Substitutions in a minibinder against dihydroneopterin aldolase

The target was bacterial dihydroneopterin aldolase: MDTIFLSEVKVETRLGVPDWERLTPQTIILDIEIGMPHSSSCQTDAIEDTIDYGQVVTRIRKTLKEHSFKLVEALAEHVCQIILKEFGAPWVKIKVAKPGILPGLKALGVMIERRQKA

The starting design was a 67-residue minibinder: SRKRRELIATIRLAQRRPEIYLEEAKRLIAEFIAREYGAPLEQAERFVQNQPGFEEKLKYYLAAAQQ

Backbone model:
């Protein structure tokens, strides 16, 4: 399956289990792969034949500005479901990284993969 | 308070000259988080140091310090 990728998408959001982590927005980094529903945009050069990645990024930034999560995996699931359900993607893989607060840990996060059910 | 005024002044300097003042602002912001919100200091320090593009966050801490 051909994929579209979005690398190092910086997003501000309130995220973390300790309350103090959520008092101000922090920057997280998303790496996103989106399955193409078909490859017709590769032949037609038409935007209506593909997923509009600009709108995906805009939607993700909006929802993560309006919602906060304690768990990074809940944030990742939320973003995946938007891409599948609102953008009609057949498949999505996301990596979400947040700043580490433990000794010797620069960042932590999750990598999840989801697909649309027929 | 004197600590709050020092924090505000340092954040404003870091907004103009981050190459000089950003690390000092980060140190004072971590102390602010620990003092005002009850965070463990070492965790607040890592939170600030490990956050990409932290200078974009100075405006939030300036606003918080002014309350």
């Amino acid at each position: 399956m051909d994929t579209i990728f979005l690398s190092e998408v910086k997003v501000e959001t309130r995220l973390g289990v300790p309350d103090w982590e959520r008092l101000t927005p922090q920057t997280i980094i998303l790496d996103i792969e989106i399955g193409m529903p078909h490859s017709s945009s590769c032949q037609t050069d038409a935007i209506e034949d593909t997923i509009d990645y600009g709108q995906v990024v805009t939607r993700i930034r909006k929802t993560l500005k309006e919602h906060s999560f304690k768990l990074v995996e809940a944030l990742a699931e939320h973003v995946c479901q938007i891409i599948l359900k609102e953008f009609g993607a057949p498949w999505v893989k996301i990596k979400v990284a947040k700043p580490g607060i433990l000794p010797g840990l620069k960042a932590l996060g999750v990598m999840i993969e989801r697909r649309q059910k027929a | 308070s004197r600590k709050r005024r020092e924090l505000i002044a340092t954040i404003r300097l870091a907004q103009r000259r981050p190459e000089i003042y950003l690390e000092e602002a980060k140190r004072l912001i971590a102390e602010f988080i620990a003092r005002e919100y009850g965070a463990p200091l070492e965790q607040a320090e890592r939170f600030v140091q490990n956050q990409p593009g932290f200078e974009e966050k100075l405006k939030y801490y300036l606003a918080a310090a002014q309350q």

The site comprised the target's helical residues Asp19 to Glu21, the following loop from Leu23 to Pro25, the strand residues Glu12, Gln26 and Thr27, and a second loop around Gly100 to Leu105. All structures and outcomes were computed, and none was measured experimentally. Each round tested one binder substitution against the reference, meaning the best design up to that point.

In round 1, Arg46Asp kept predicted binding about steady. Arg46, in the binder's third helix, had hydrogen bonded to the backbone of target Ile101 and lain along Ile101 to Pro103. The short aspartate made no lasting contact, but the binder shifted and its Tyr37 reached target Asp19 and Trp20, which may have compensated. Arginine was retained.

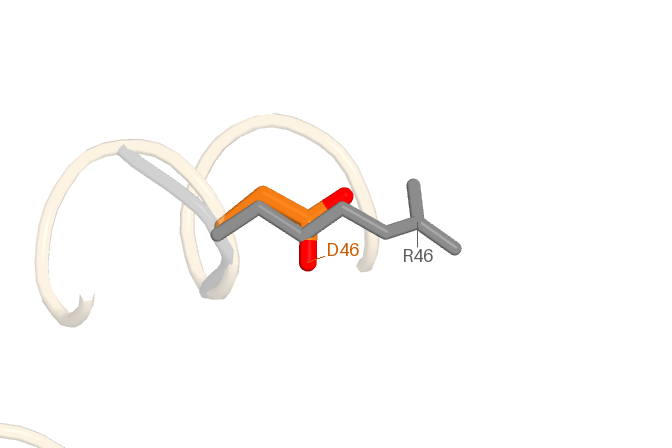
Arg46Asp, with the old binder overlaid on the new pose, the old side chain gray and the new orange; target residues, elsewhere blue, were too distant to draw. Here and below, any dashes link polar atoms that lie close in one sampled model; some don't hold up in repeat predictions, and the text doesn't count them.

When Asn50His was made in round 2, the binder was predicted to bind about equally well. Asn50, also in the third helix, had touched target Pro99 and Lys106 and bonded to the Gly100 backbone. Histidine only grazed Gly100, a loss perhaps offset by a new hydrogen bond from binder Lys57 to the target's Pro25 backbone. The reference stood.

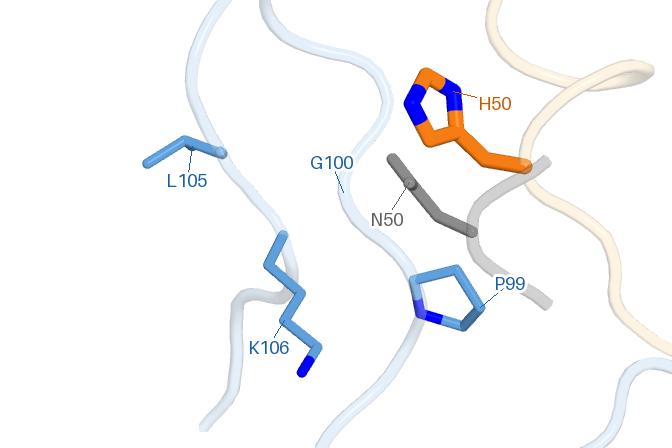
Asn50His beside target Pro99, Gly100, Leu105 and Lys106.

With Gln51Phe in place in round 3, the modelled binder roughly matched the reference and did not replace it. This loop position gave up target Pro99 and a hydrogen bond to the Thr27 backbone, kept Gln26 and gained Thr24. Binder Arg46 also lost target Ile101, so gains and losses may have cancelled.

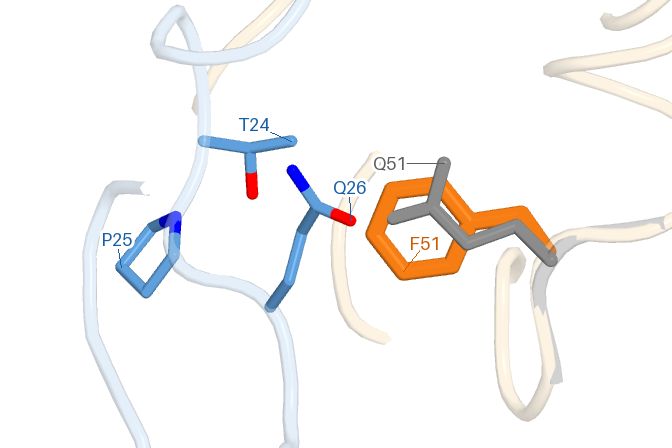
Gln51Phe with target Thr24, Pro25 and Gln26, the old binder overlaid on the new pose.

Against the reference, round 4's Phe47Thr variant lost on predicted affinity. From the third helix, the ring had spanned target Trp20, Glu21, Gln26 and Ile101. Threonine reached only Trp20 and the binder shifted, suggesting that a large side chain was needed to bridge these parts of the site.

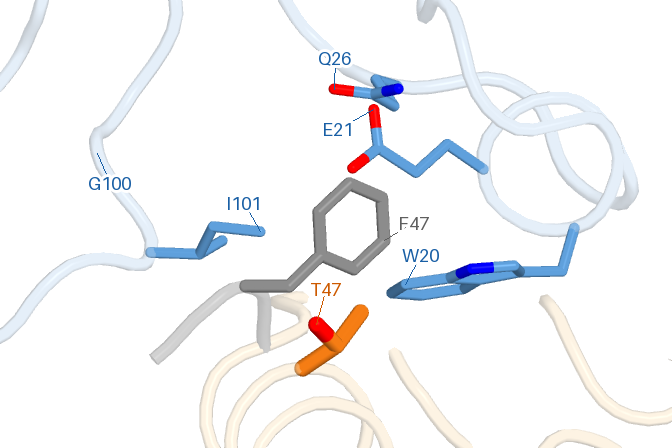
Phe47Thr among target Trp20, Glu21, Gln26 and Ile101.

In round 5, Tyr61Ser yielded a binder predicted to grip far less firmly. Tyr61, in the fourth helix, had rested against target Thr24 and hydrogen bonded to it. With serine the binder could not be placed reliably, so the ring's bulk and reach probably helped to seat it.

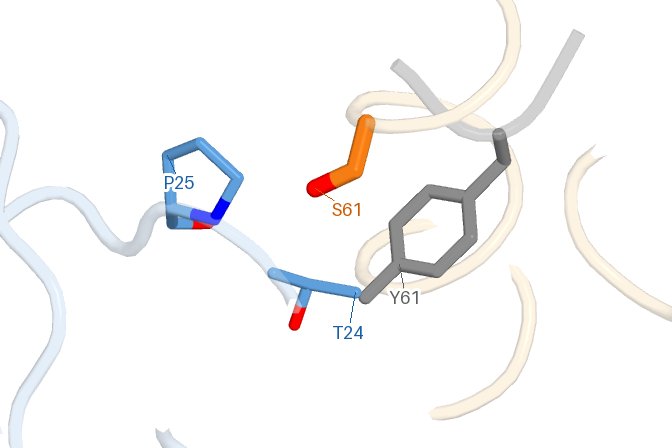
Tyr61Ser near target Thr24 and Pro25.

Under Arg46Tyr, in round 6, the target was expected to be held more tightly. Tyrosine gave up arginine's bond to the target's Ile101 backbone, but covered Gly100 through Pro103 and bonded to the Leu105 backbone, while binder Gln43 took over the Ile101 bond. A flat ring seemed to suit this largely nonpolar loop. The variant became the reference.

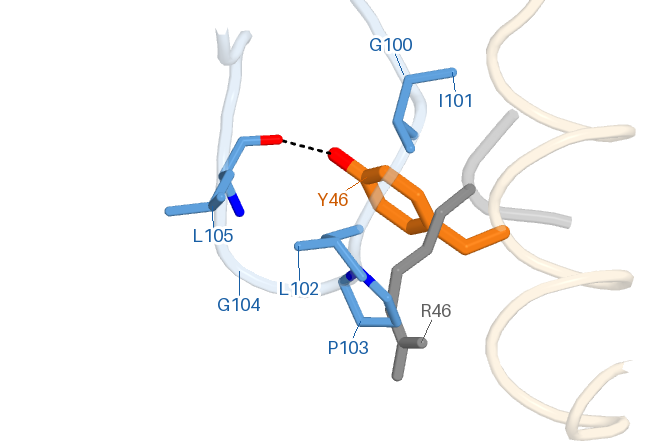
Arg46Tyr along target Gly100 to Leu105.

In round 7, Gln51Met raised predicted binding and was carried forward. Gln51 had by then been bonding to the backbone of target Gly100. Methionine instead lay against target Thr24 and Gln26, and binder Lys57 regained a salt bridge with target Glu12. A flexible nonpolar chain may have fitted better than the earlier phenylalanine, though that was tested before Tyr46 was present.

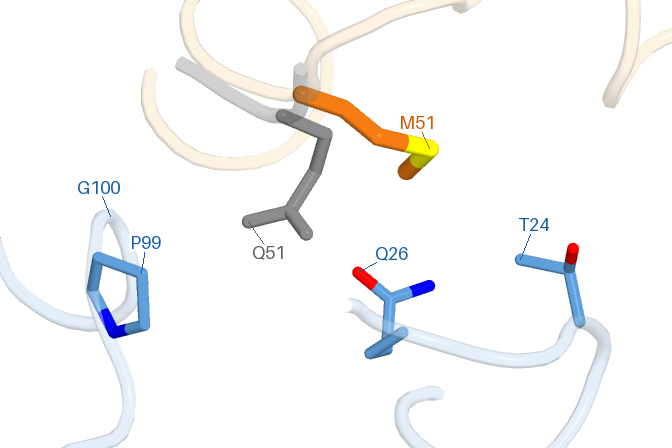
Gln51Met with target Thr24, Gln26, Pro99 and Gly100.

When Tyr60Leu was made in round 8, the binder was predicted to bind worse. Tyr60, in the fourth helix, had covered target Thr24 and Pro25, whereas leucine reached only Thr24. Aromatic rings often stack well on proline, and losing that pairing was a plausible cause.

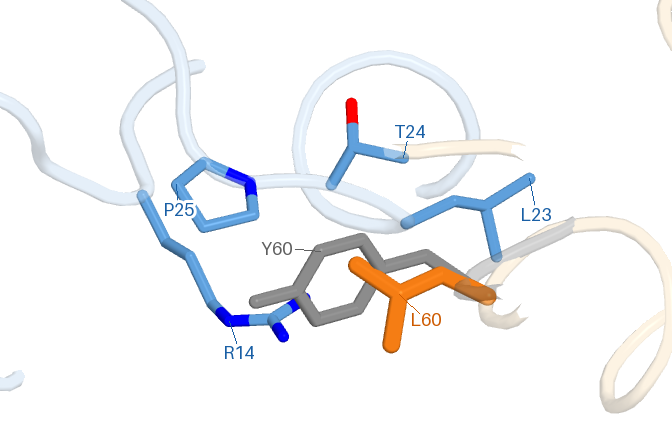
Tyr60Leu near target Arg14 and Leu23 to Pro25.

With Tyr60Phe in place in round 9, the binder appeared in the model to match the reference. Phenylalanine preserved the contacts with target Thr24 and Pro25, implying that the ring mattered more than the hydroxyl. Tyrosine stayed.

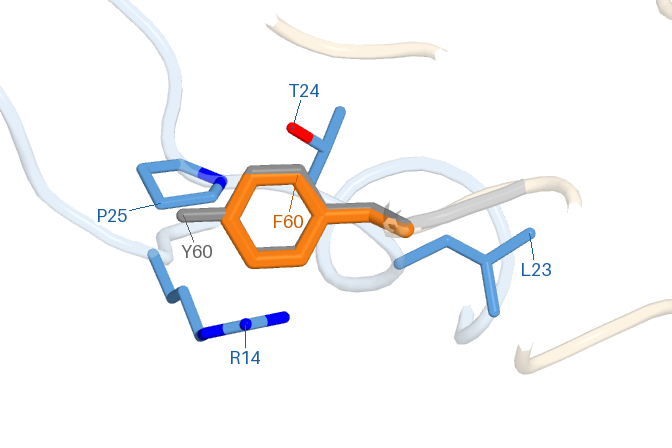
Tyr60Phe near target Arg14 and Leu23 to Pro25.

Against the reference, round 10's Ala39Gly variant lost heavily on computed affinity. The alanine methyl, in a binder loop, had rested on target Trp20. Glycine lost that contact, and binder Gln43 lost its hold on target Ile101 and Pro103. Extra backbone flexibility may have added to the cost.

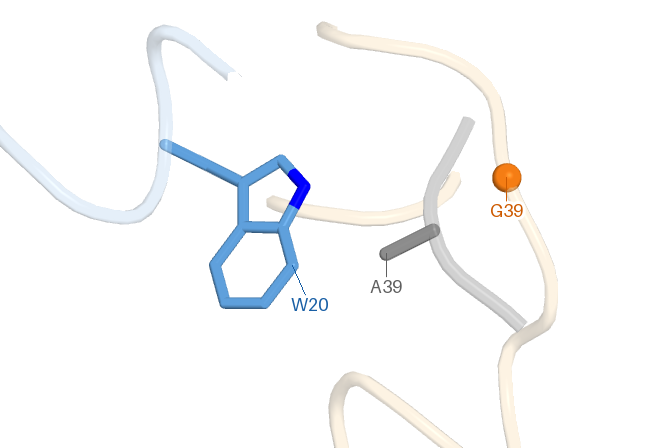
Ala39Gly beside target Trp20.

In round 11, Lys57Tyr gave a binder with a weaker predicted grip. Lys57, in the fourth helix, had formed a salt bridge with target Glu12 and a hydrogen bond to the Pro25 backbone. Tyrosine hydrogen bonded to Glu12 and touched Thr24 and Pro25, but these contacts apparently could not replace the charge pair and backbone bond.

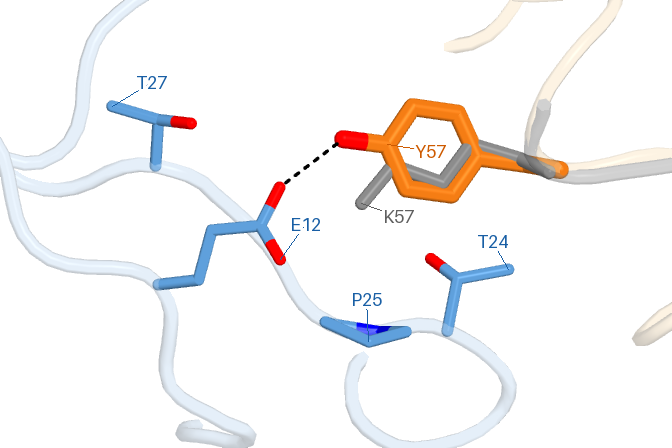
Lys57Tyr with target Glu12, Thr24, Pro25 and Thr27.

Under Tyr46Met, in round 12, the target was expected to be held far more weakly. Methionine still touched target Ile101 to Pro103 but lost Gly100 and the Leu105 bond, and binder Tyr37 and Gln43 lost contacts they had gained with Tyr46. Nonpolar character alone seemed insufficient.

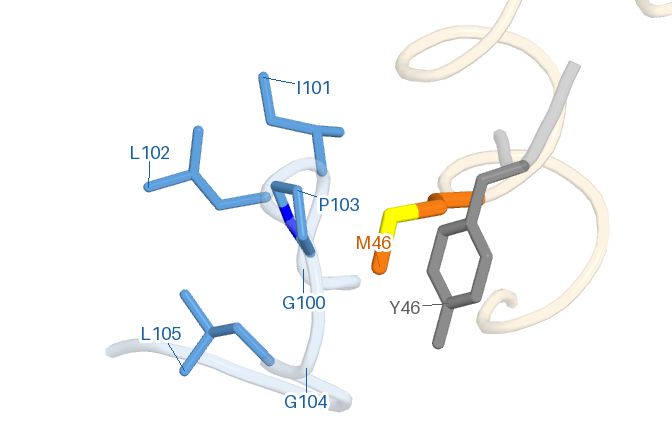
Tyr46Met along target Gly100 to Leu105.

In round 13, Phe47Ser sharply lowered predicted binding. Serine kept target Trp20 but no longer reached Gln26 or Ile101. Like threonine, this small polar residue probably left the space between them unfilled.

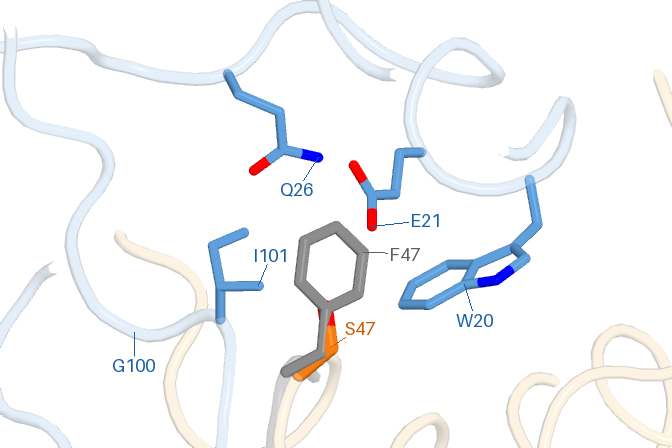
Phe47Ser among target Trp20, Glu21, Gln26 and Ile101.

When Ala39Ser was made in round 14, the binder was predicted to bind far worse. Serine touched target Trp20 just as alanine had, so the contacts did not explain the drop. One possibility was the cost of burying a hydroxyl without a bonding partner.

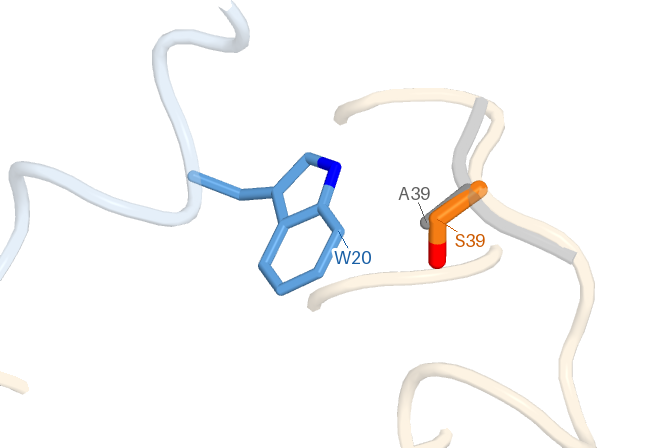
Ala39Ser beside target Trp20.

With Pro52Gln in place in round 15, the binder was predicted to outbind the reference, and it became the new one. Pro52, in a loop, no longer had a stable target contact, whereas glutamine lay against target Thr27. That contact, or release of proline's backbone constraint, may have outweighed binder Met51 losing target Thr24.

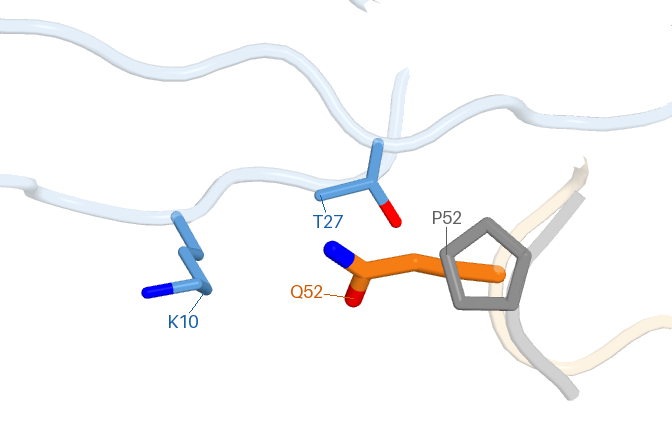
Pro52Gln near target Lys10 and Thr27.

Against this reference, round 16's Met51Asn variant lost by a wide margin on predicted affinity. Methionine had pressed against target Gln26, while the shorter, polar asparagine only brushed Thr24. Binder Gln52 and Glu42 also lost target Thr27 and Pro103, respectively, suggesting that methionine supported contacts beyond its own.

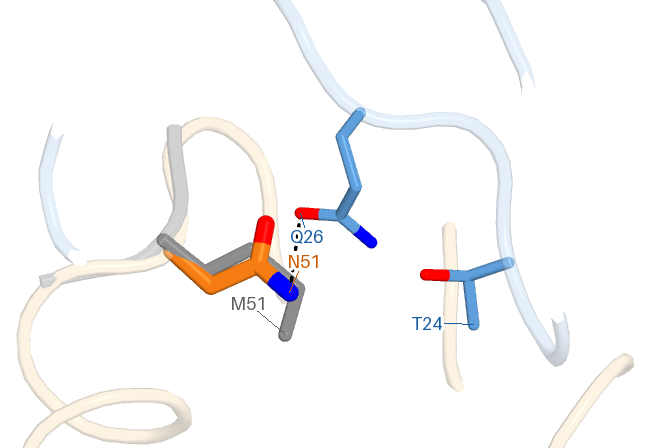
Met51Asn near target Thr24 and Gln26.

In round 17, Tyr46Phe yielded a binder predicted to grip about as firmly, and tyrosine was retained. Phenylalanine covered target Gly100 to Pro103 without the Leu105 hydrogen bond. Together with the methionine result, this pointed to the ring as the main source of tyrosine's advantage.

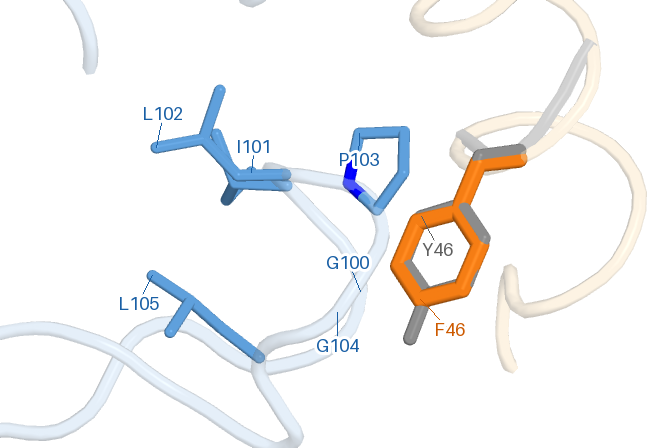
Tyr46Phe along target Gly100 to Leu105.

Under Gln52Ile, in round 18, the target was expected to be held about equally tightly. Isoleucine kept the contact with target Thr27, so the amide seemed dispensable. Glutamine stayed.

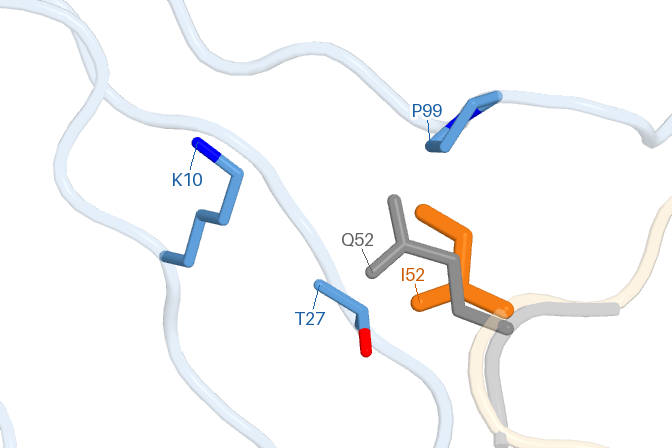
Gln52Ile near target Lys10, Thr27 and Pro99.

In round 19, Lys57Arg lowered predicted binding. Arginine kept the salt bridge with target Glu12 and the bond to the Pro25 backbone, so its own contacts gave no clear reason. Binder Met51 moved from target Gln26 to Thr24, hinting that the bulkier charged group disturbed nearby packing.

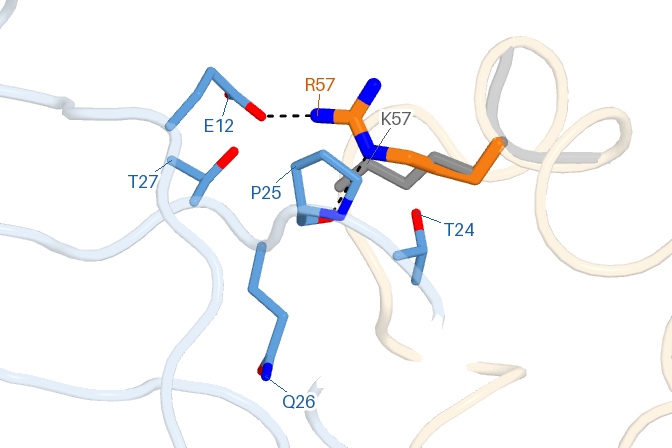
Lys57Arg with target Glu12 and Thr24 to Thr27.

The best design carried Arg46Tyr + Gln51Met + Pro52Gln, had a confidently modelled interface, and was predicted to bind far better than the start: SRKRRELIATIRLAQRRPEIYLEEAKRLIAEFIAREYGAPLEQAEYFVQNMQGFEEKLKYYLAAAQQ

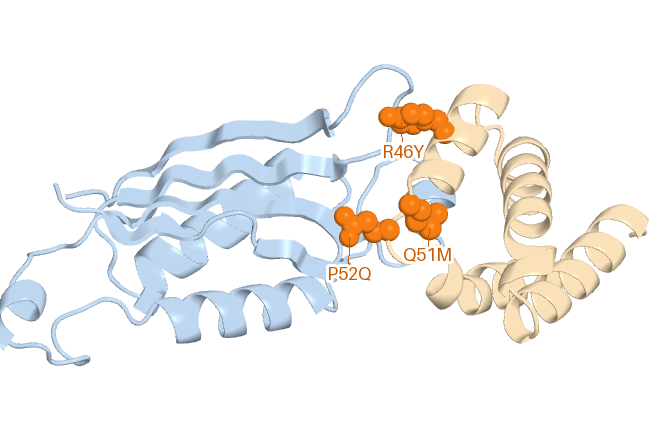
The final complex, with the target pale blue, the binder pale orange and the substituted side chains as orange spheres.

Overall, the predictions favored aromatic rings at binder position 46 on the target's Gly100 to Pro103 loop, at 47 between target Trp20, Gln26 and Ile101, and at 60 and 61 over target Leu23 to Pro25. Tyrosine and phenylalanine served about equally at 46 and 60. The predictions also favored alanine at 39 against target Trp20, methionine at 51 against target Gln26, glutamine or isoleucine at 52 against target Thr27, and lysine at 57 paired with target Glu12. They argued against replacing the rings with small polar or aliphatic residues, against asparagine at 51 and tyrosine at 57, and even against the conservative choices of glycine or serine at 39 and arginine at 57.